User: How does a small helical protein grip a surface that mixes greasy side chains, charged groups and exposed loop backbone? It has to bury the first without leaving the others short of polar partners. My target is a phosphoribosyltransferase domain-containing protein from Acidobacteriota.

Target: MNERLVEIHSSGEIAGRVKTIAAEISEASRQKELTVLGILEDSFVFLSDLLRATDAPLRTAFLRYDHRALGGVQDLSFTTPLDLRGRDIVLVEGVLNTGVTQEYLMKQLESRGASRVRLCVLIDKTDERRTTVEPEWRGFETHEPYVVGYGLGFQERWRELPYLAKLAGGNEPRSHGAAEKKEDTWGDS

Starting minibinder: SLLEEAEALLAEGEELAQRFVLAYIAGDEEAMEAIDERIDSAEEQMEELVAAAEENGDESEELEKEMEAVYFLFLYFIDRTSGQGRQ

Reply: Every structure and binding effect here, however believable, is a prediction and not a measurement. Edits are always in the binder, and the residues they contact belong to the target. Each variant is compared with the reference, the best design so far.

User: What does Y24W/Y76L do? In helix 1, Y24 packs on the target's P145, Y146, A168 and G169 and hydrogen-bonds to G169, G170 and E172. In helix 3, Y76 lies against Y65 and T101.

Reply: The pair is predicted to be harmful. W24 keeps most of the packing but only the backbone bond to G170, and the binder shifts. L76 keeps its partners, though it may fill the space less well than a ring. Neither edit can be blamed separately.

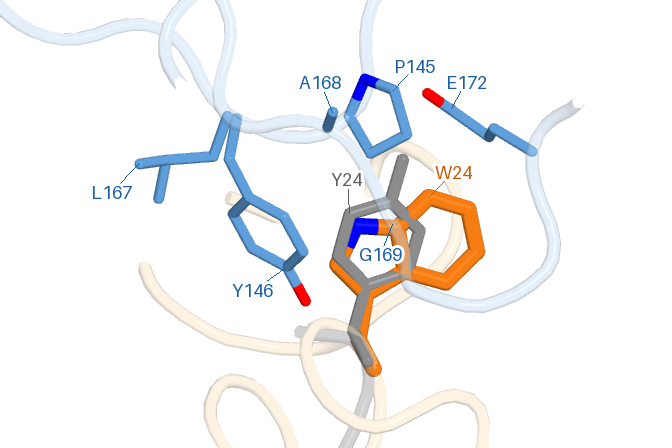
Y24W beside P145, Y146 and E172, with the old side chain gray, the new one orange and the target's residues blue. These views use one predicted model apiece and draw its polar contacts as dashes; the description keeps to bonds found in a majority of the models.

User: And Y24F/I25S? I25 rests on the target's M1 and E3, its backbone bonded to G170.

Reply: The modelled interaction gets weaker. F24 still packs but makes no hydrogen bonds, while S25 trades its contacts for a bond to E3. One polar bond probably cannot repay those losses.

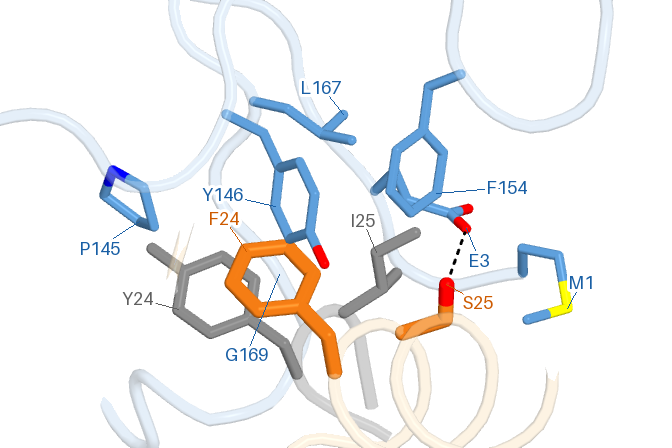
Y24F/I25S near the target's M1, E3, P145 and Y146.

User: What about F72L/R80Q in helix 3? F72 touches the target's V100 and Y104, and R80 forms a salt bridge with D42.

Reply: These edits are predicted to be harmless, with no gain either, so the reference stays. L72 retains Y104, and Q80 only grazes N97 and Y146. The salt bridge appears dispensable here.

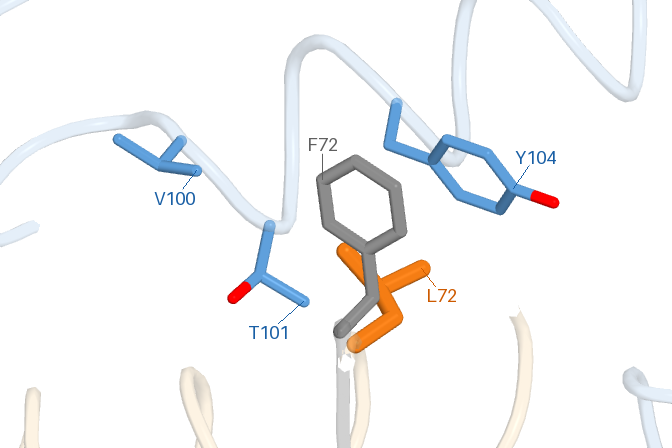
F72L with the target's V100, T101 and Y104.

User: Y24E/L75A replaces that well-connected tyrosine and a leucine that only brushes the target's V100 and T101. What happens?

Reply: It is expected to hurt. E24 reaches only P145, A75 hardly touches anything, and the bonds to the target's G170 and N171 go as the binder moves. A carboxylate is probably a poor cover for this largely nonpolar patch.

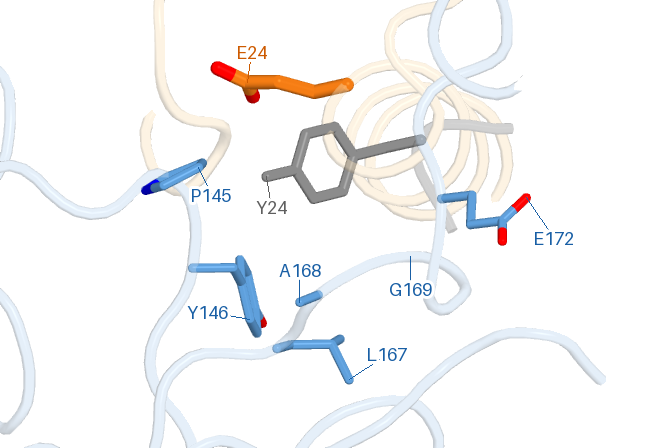
Y24E with the target's P145, Y146 and E172.

User: How about Q18E/Q84K? Q18 in helix 1 skims the target's F154 and Q155, and Q84 in the tail leans on P145.

Reply: The modelled interaction is essentially unchanged, and the reference stands. E18 packs on both neighbours and bonds to Q155, and K84 keeps P145. The binder's Y24 loses its contact with A168 and its bond to G169, perhaps cancelling the gain.

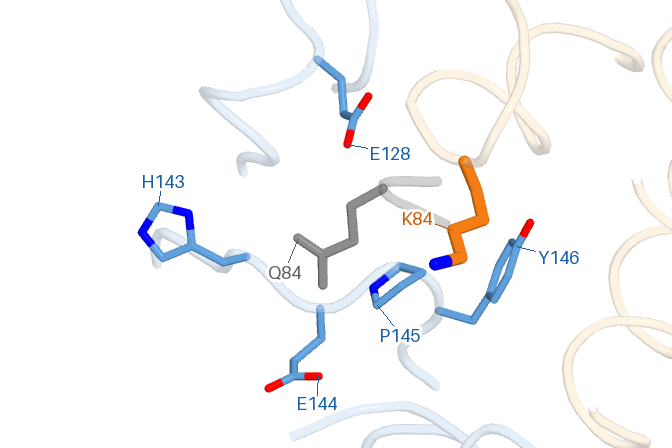
Q84K near the target's E128, H143 and P145.

User: What of Q18Y/Y24L/A69G? Besides the lightly engaged Q18 and the tyrosine on P145, this changes A69, which touches the target's L70.

Reply: This variant is less likely to bind, by the model. Y18 packs on F154 and Q155, but L24 keeps only P145, and G69 loses L70. Hydrophobicity alone may be insufficient at 24, and glycine could also loosen helix 3.

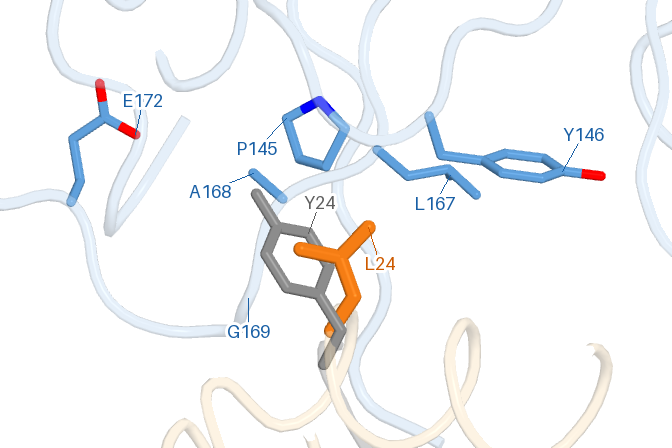
Y24L against the target's P145, Y146 and L167.

User: Take E5R/Y24A/I25S. E5 has no lasting contact, while Y24 and I25 both bond to the target's G170 and pack around it.

Reply: The combination is predicted to be very harmful. No reliable binding arrangement emerges, so there are no new contacts to read. Shrinking two adjacent interface side chains is the likeliest cause.

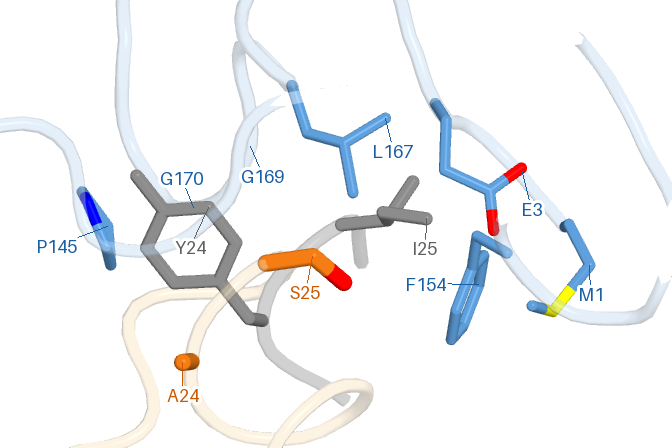
Y24A/I25S with the target's M1, E3, P145 and G170.

User: And L22E/I25S/Y76L? L22 lies on the target's F154, I25 on M1 and E3, and Y76 on Y65 and T101.

Reply: The modelled interaction gets much weaker. E22 has no steady partner, S25 keeps only M1, and L76 adds H67 as the binder shifts. Making two greasy positions polar plausibly undermines helix 1, though the edit at 76 may contribute.

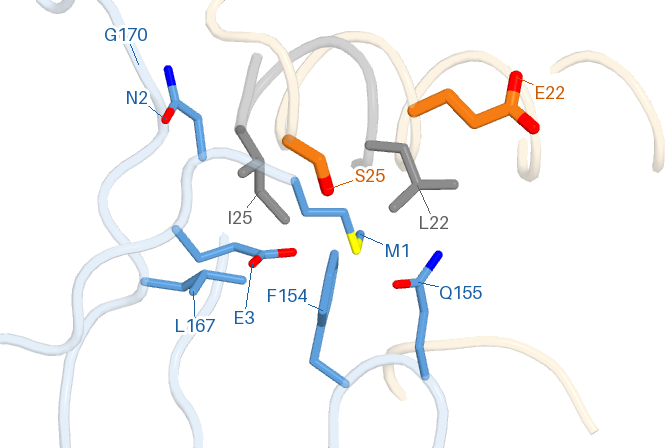
L22E/I25S near the target's M1, E3 and F154.

User: What does E29H/Y76M/R80Y do? E29 in helix 2 bonds to the target's N171, Y76 packs on Y65 and T101, and R80 pairs with D42.

Reply: It is expected to hurt badly. H29 loses contact, M76 keeps its partners, and Y80 merely grazes Y146. Since the salt bridge was expendable earlier, the lost N171 bond or the missing ring at 76 may matter more.

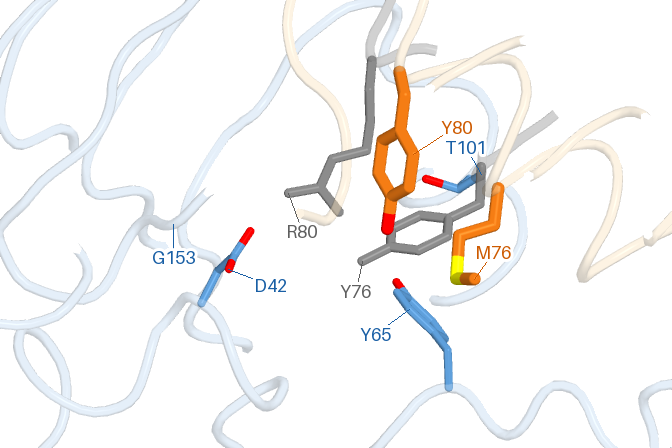
Y76M/R80Y with the target's D42, Y65 and T101.

User: Consider Y24K/A69Y/T81I. Y24 covers the target's P145 patch, A69 touches L70, and T81 brushes Y146.

Reply: By the model, this variant is far less likely to bind. K24 scarcely meets P145, and I81 has no steady contact. Y69 bonds to the target's D66 backbone and packs on V73, Q74 and D75, but the binder shifts, probably reflecting new bulk there and the lost ring at 24.

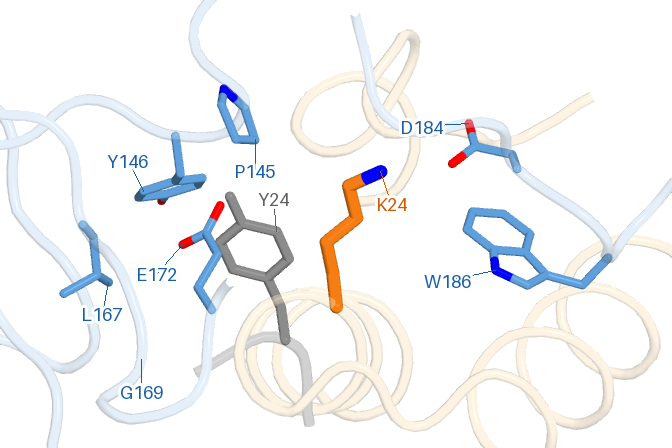
Y24K with the target's P145, Y146 and E172.

User: What about Q18R/Y24W? Q18 just reaches the target's F154 and Q155, and Y24 both packs and hydrogen-bonds around P145 and G169.

Reply: The pair is predicted to be helpful and becomes the reference. R18 packs on F154 and Q155. W24 spreads across P145, Y146, L167, A168, G169 and E172, keeping the G170 backbone bond. Broader burial may outweigh the lost hydroxyl, although neither edit is isolated. This also casts suspicion on Y76L in the earlier tryptophan variant.

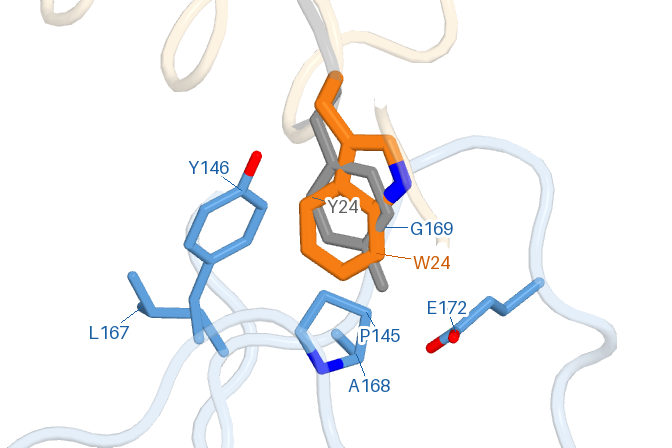
Y24W among the target's P145, Y146, L167 and G169.

User: From that reference, what does E68K/L73A/L75G do? E68 touches the target's Y104, L73 touches Y65, H67 and L70, and L75 skims V100 and T101.

Reply: The modelled interaction becomes far weaker. K68 and G75 lose contact, and A73 retains only H67. Helix 3 probably suffers from both lost packing and the flexibility of glycine.

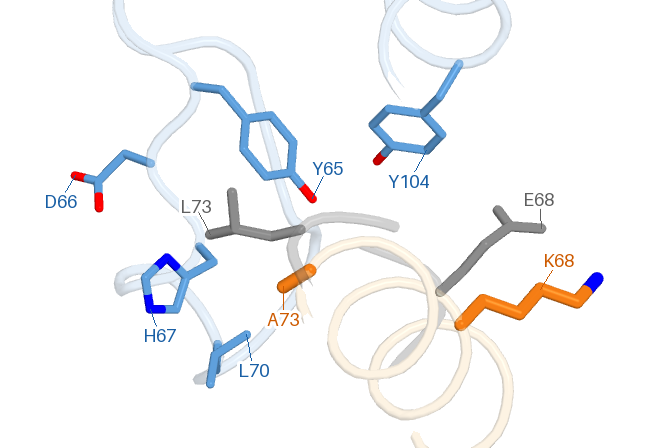
E68K/L73A near the target's Y65, H67, L70 and Y104.

User: And L22M/F72L/Y76F? L22 packs on the target's F154 and Q155, F72 on V100 and Y104, and Y76 on Y65 and T101.

Reply: Conservative as they look, these edits are expected to hurt greatly. M22 loses F154, F76 loses T101, and L72 moves onto the target's Y65, L76, Y104 and L105. F72L was tolerated before, which points toward the other edits or the combination.

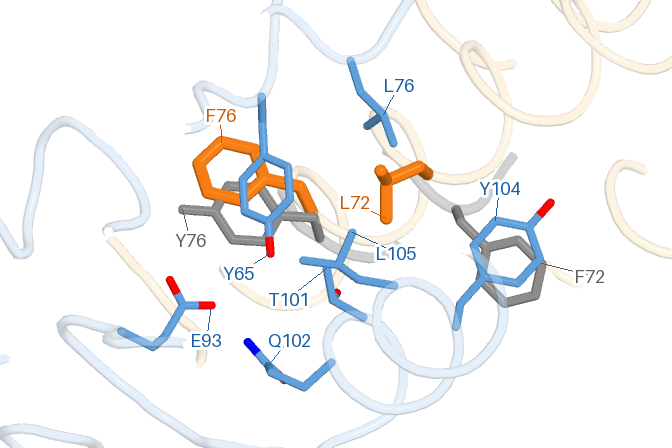
F72L/Y76F with the target's Y65, T101, Y104 and L105.

User: How does I25V/A26V/A69I fare? I25 packs on the target's E3 and bonds to G170, A26 grazes G170, and A69 lightly touches L70, G71, G72 and Y104.

Reply: It is predicted to be strongly harmful. Yet V25 keeps its bond and adds M1 and L167, V26 meets M1, and I69 packs on L70. Despite some losses at the binder's R18 and F72, contacts explain this poorly. Beta-branched residues at 26 and 69 may strain their helices.

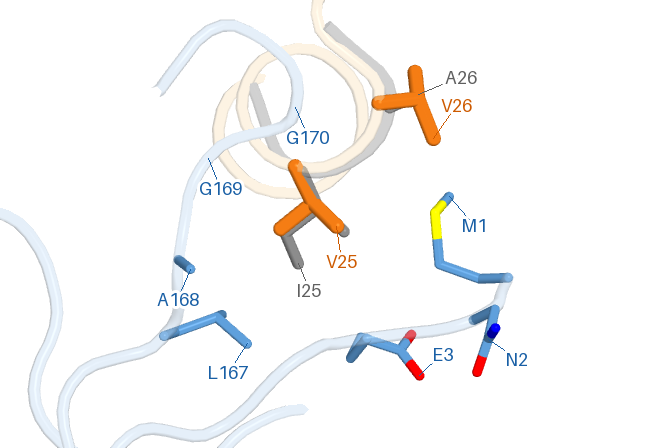
I25V/A26V beside the target's M1, E3, L167 and G170.

User: What about E66D/S82E? E66 has no steady partner, and S82 in the tail brushes the target's T98 and E128.

Reply: The variant is less likely to bind, by the model. D66 barely reaches V73, while E82 packs on T98 but brings its negative charge close to E128. Repulsion is a plausible cause.

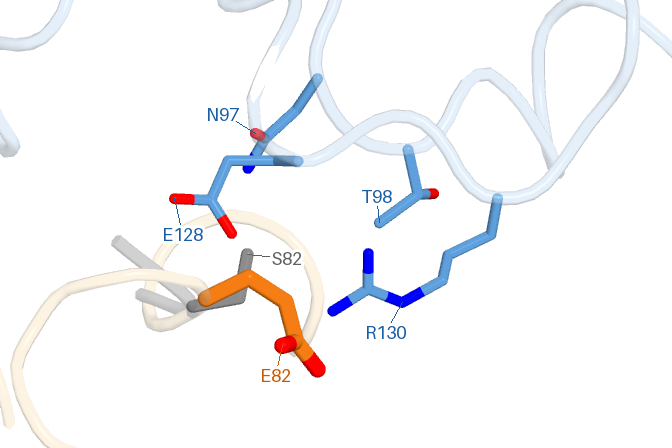
S82E near the target's T98, E128 and R130.

User: And L22Y/W24S/E29N? L22 rests on the target's F154 and Q155, W24 covers the P145 patch, and E29 bonds to N171.

Reply: The modelled interaction weakens sharply. Y22 keeps its partners and adds M1, but S24 hardly touches P145 and N29 disengages. Losing the large ring and the N171 bond probably releases the target's loop.

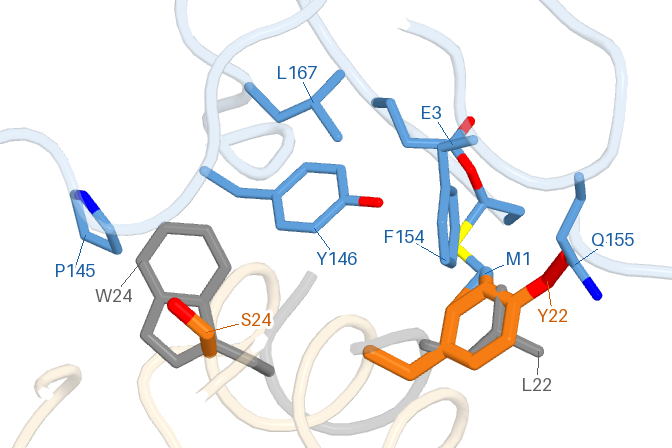
L22Y/W24S with the target's M1, P145, Y146 and F154.

User: What does A26H/G27Q/L73Y do? A26 skims the target's G170, G27's backbone bonds to N171, and L73 packs on Y65, H67 and L70.

Reply: Expect it to hurt considerably. H26 meets N2, Q27 packs on G170 without the N171 bond, and Y73 bonds to the target's D66 backbone. The binder shifts and R18 loses its packing, suggesting that the added bulk does not fit.

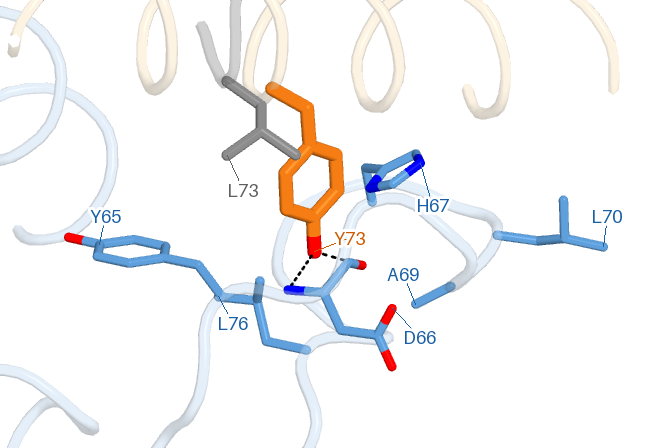
L73Y among the target's Y65, D66, H67 and L70.

User: How about K65E/M67Y/A69S? K65 grazes the target's G72, M67 has no steady contact, and A69 sits lightly against L70, G71, G72 and Y104.

Reply: This variant is more likely to bind, by the model, and becomes the reference. S69 hydrogen-bonds to the target's G71 backbone, E65 only skims Q74, and Y67 makes no steady contact. The binder's Y71, F72 and L75 gain packing, while W24 loses some. A small hydroxyl plausibly suits the exposed backbone, but the three edits share the credit.

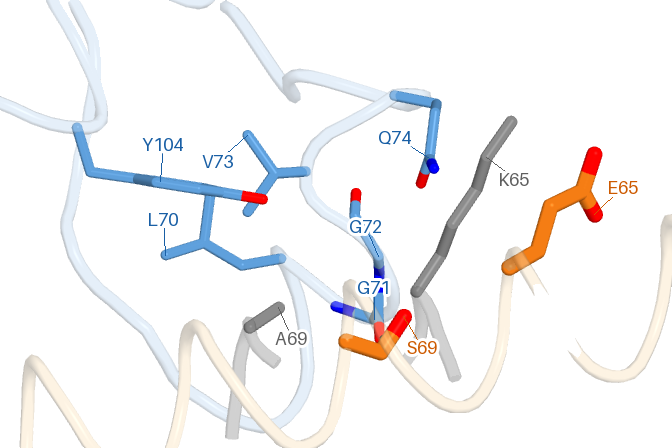
K65E/A69S beside the target's G71, G72 and Q74.

User: Which design is best overall, and what does this target want?

Reply: The best carries Q18R/Y24W/K65E/M67Y/A69S. It is predicted to bind far better than the start, with a confidently modelled interface.

Final design: SLLEEAEALLAEGEELARRFVLAWIAGDEEAMEAIDERIDSAEEQMEELVAAAEENGDESEELEEEYESVYFLFLYFIDRTSGQGRQ

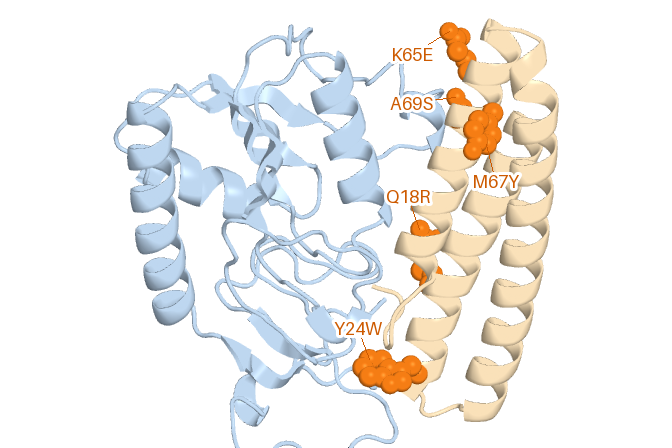
The whole final complex, with the target pale blue, the binder pale orange and the side chains that differ from the start as orange spheres.

The predictions favor two packed patches edged with hydrogen bonds. On helix 1, they favor a large aromatic at 24 against the target's P145 and L167 to G169, with isoleucine beside it at 25. Nonpolar side chains at 21 and 22 and the long R18 cover the target's F154, while the binder's G27 and E29 hold N171.

On helix 3, they favor a small residue such as serine at 69, a hydrophobe at 72, leucine at 73 and tyrosine at 76, facing the target's Y65, H67, G71 and Y104. The binder's D79 bonds to the target's T98 and T101, though no variant tests it.

They disfavor nonaromatic residues at 24, serine at 25, bulk at 26, 27 or 69, glycine in helix 3, and an acid at 82 near the target's E128. Because every variant combines edits, each of these preferences remains an inference.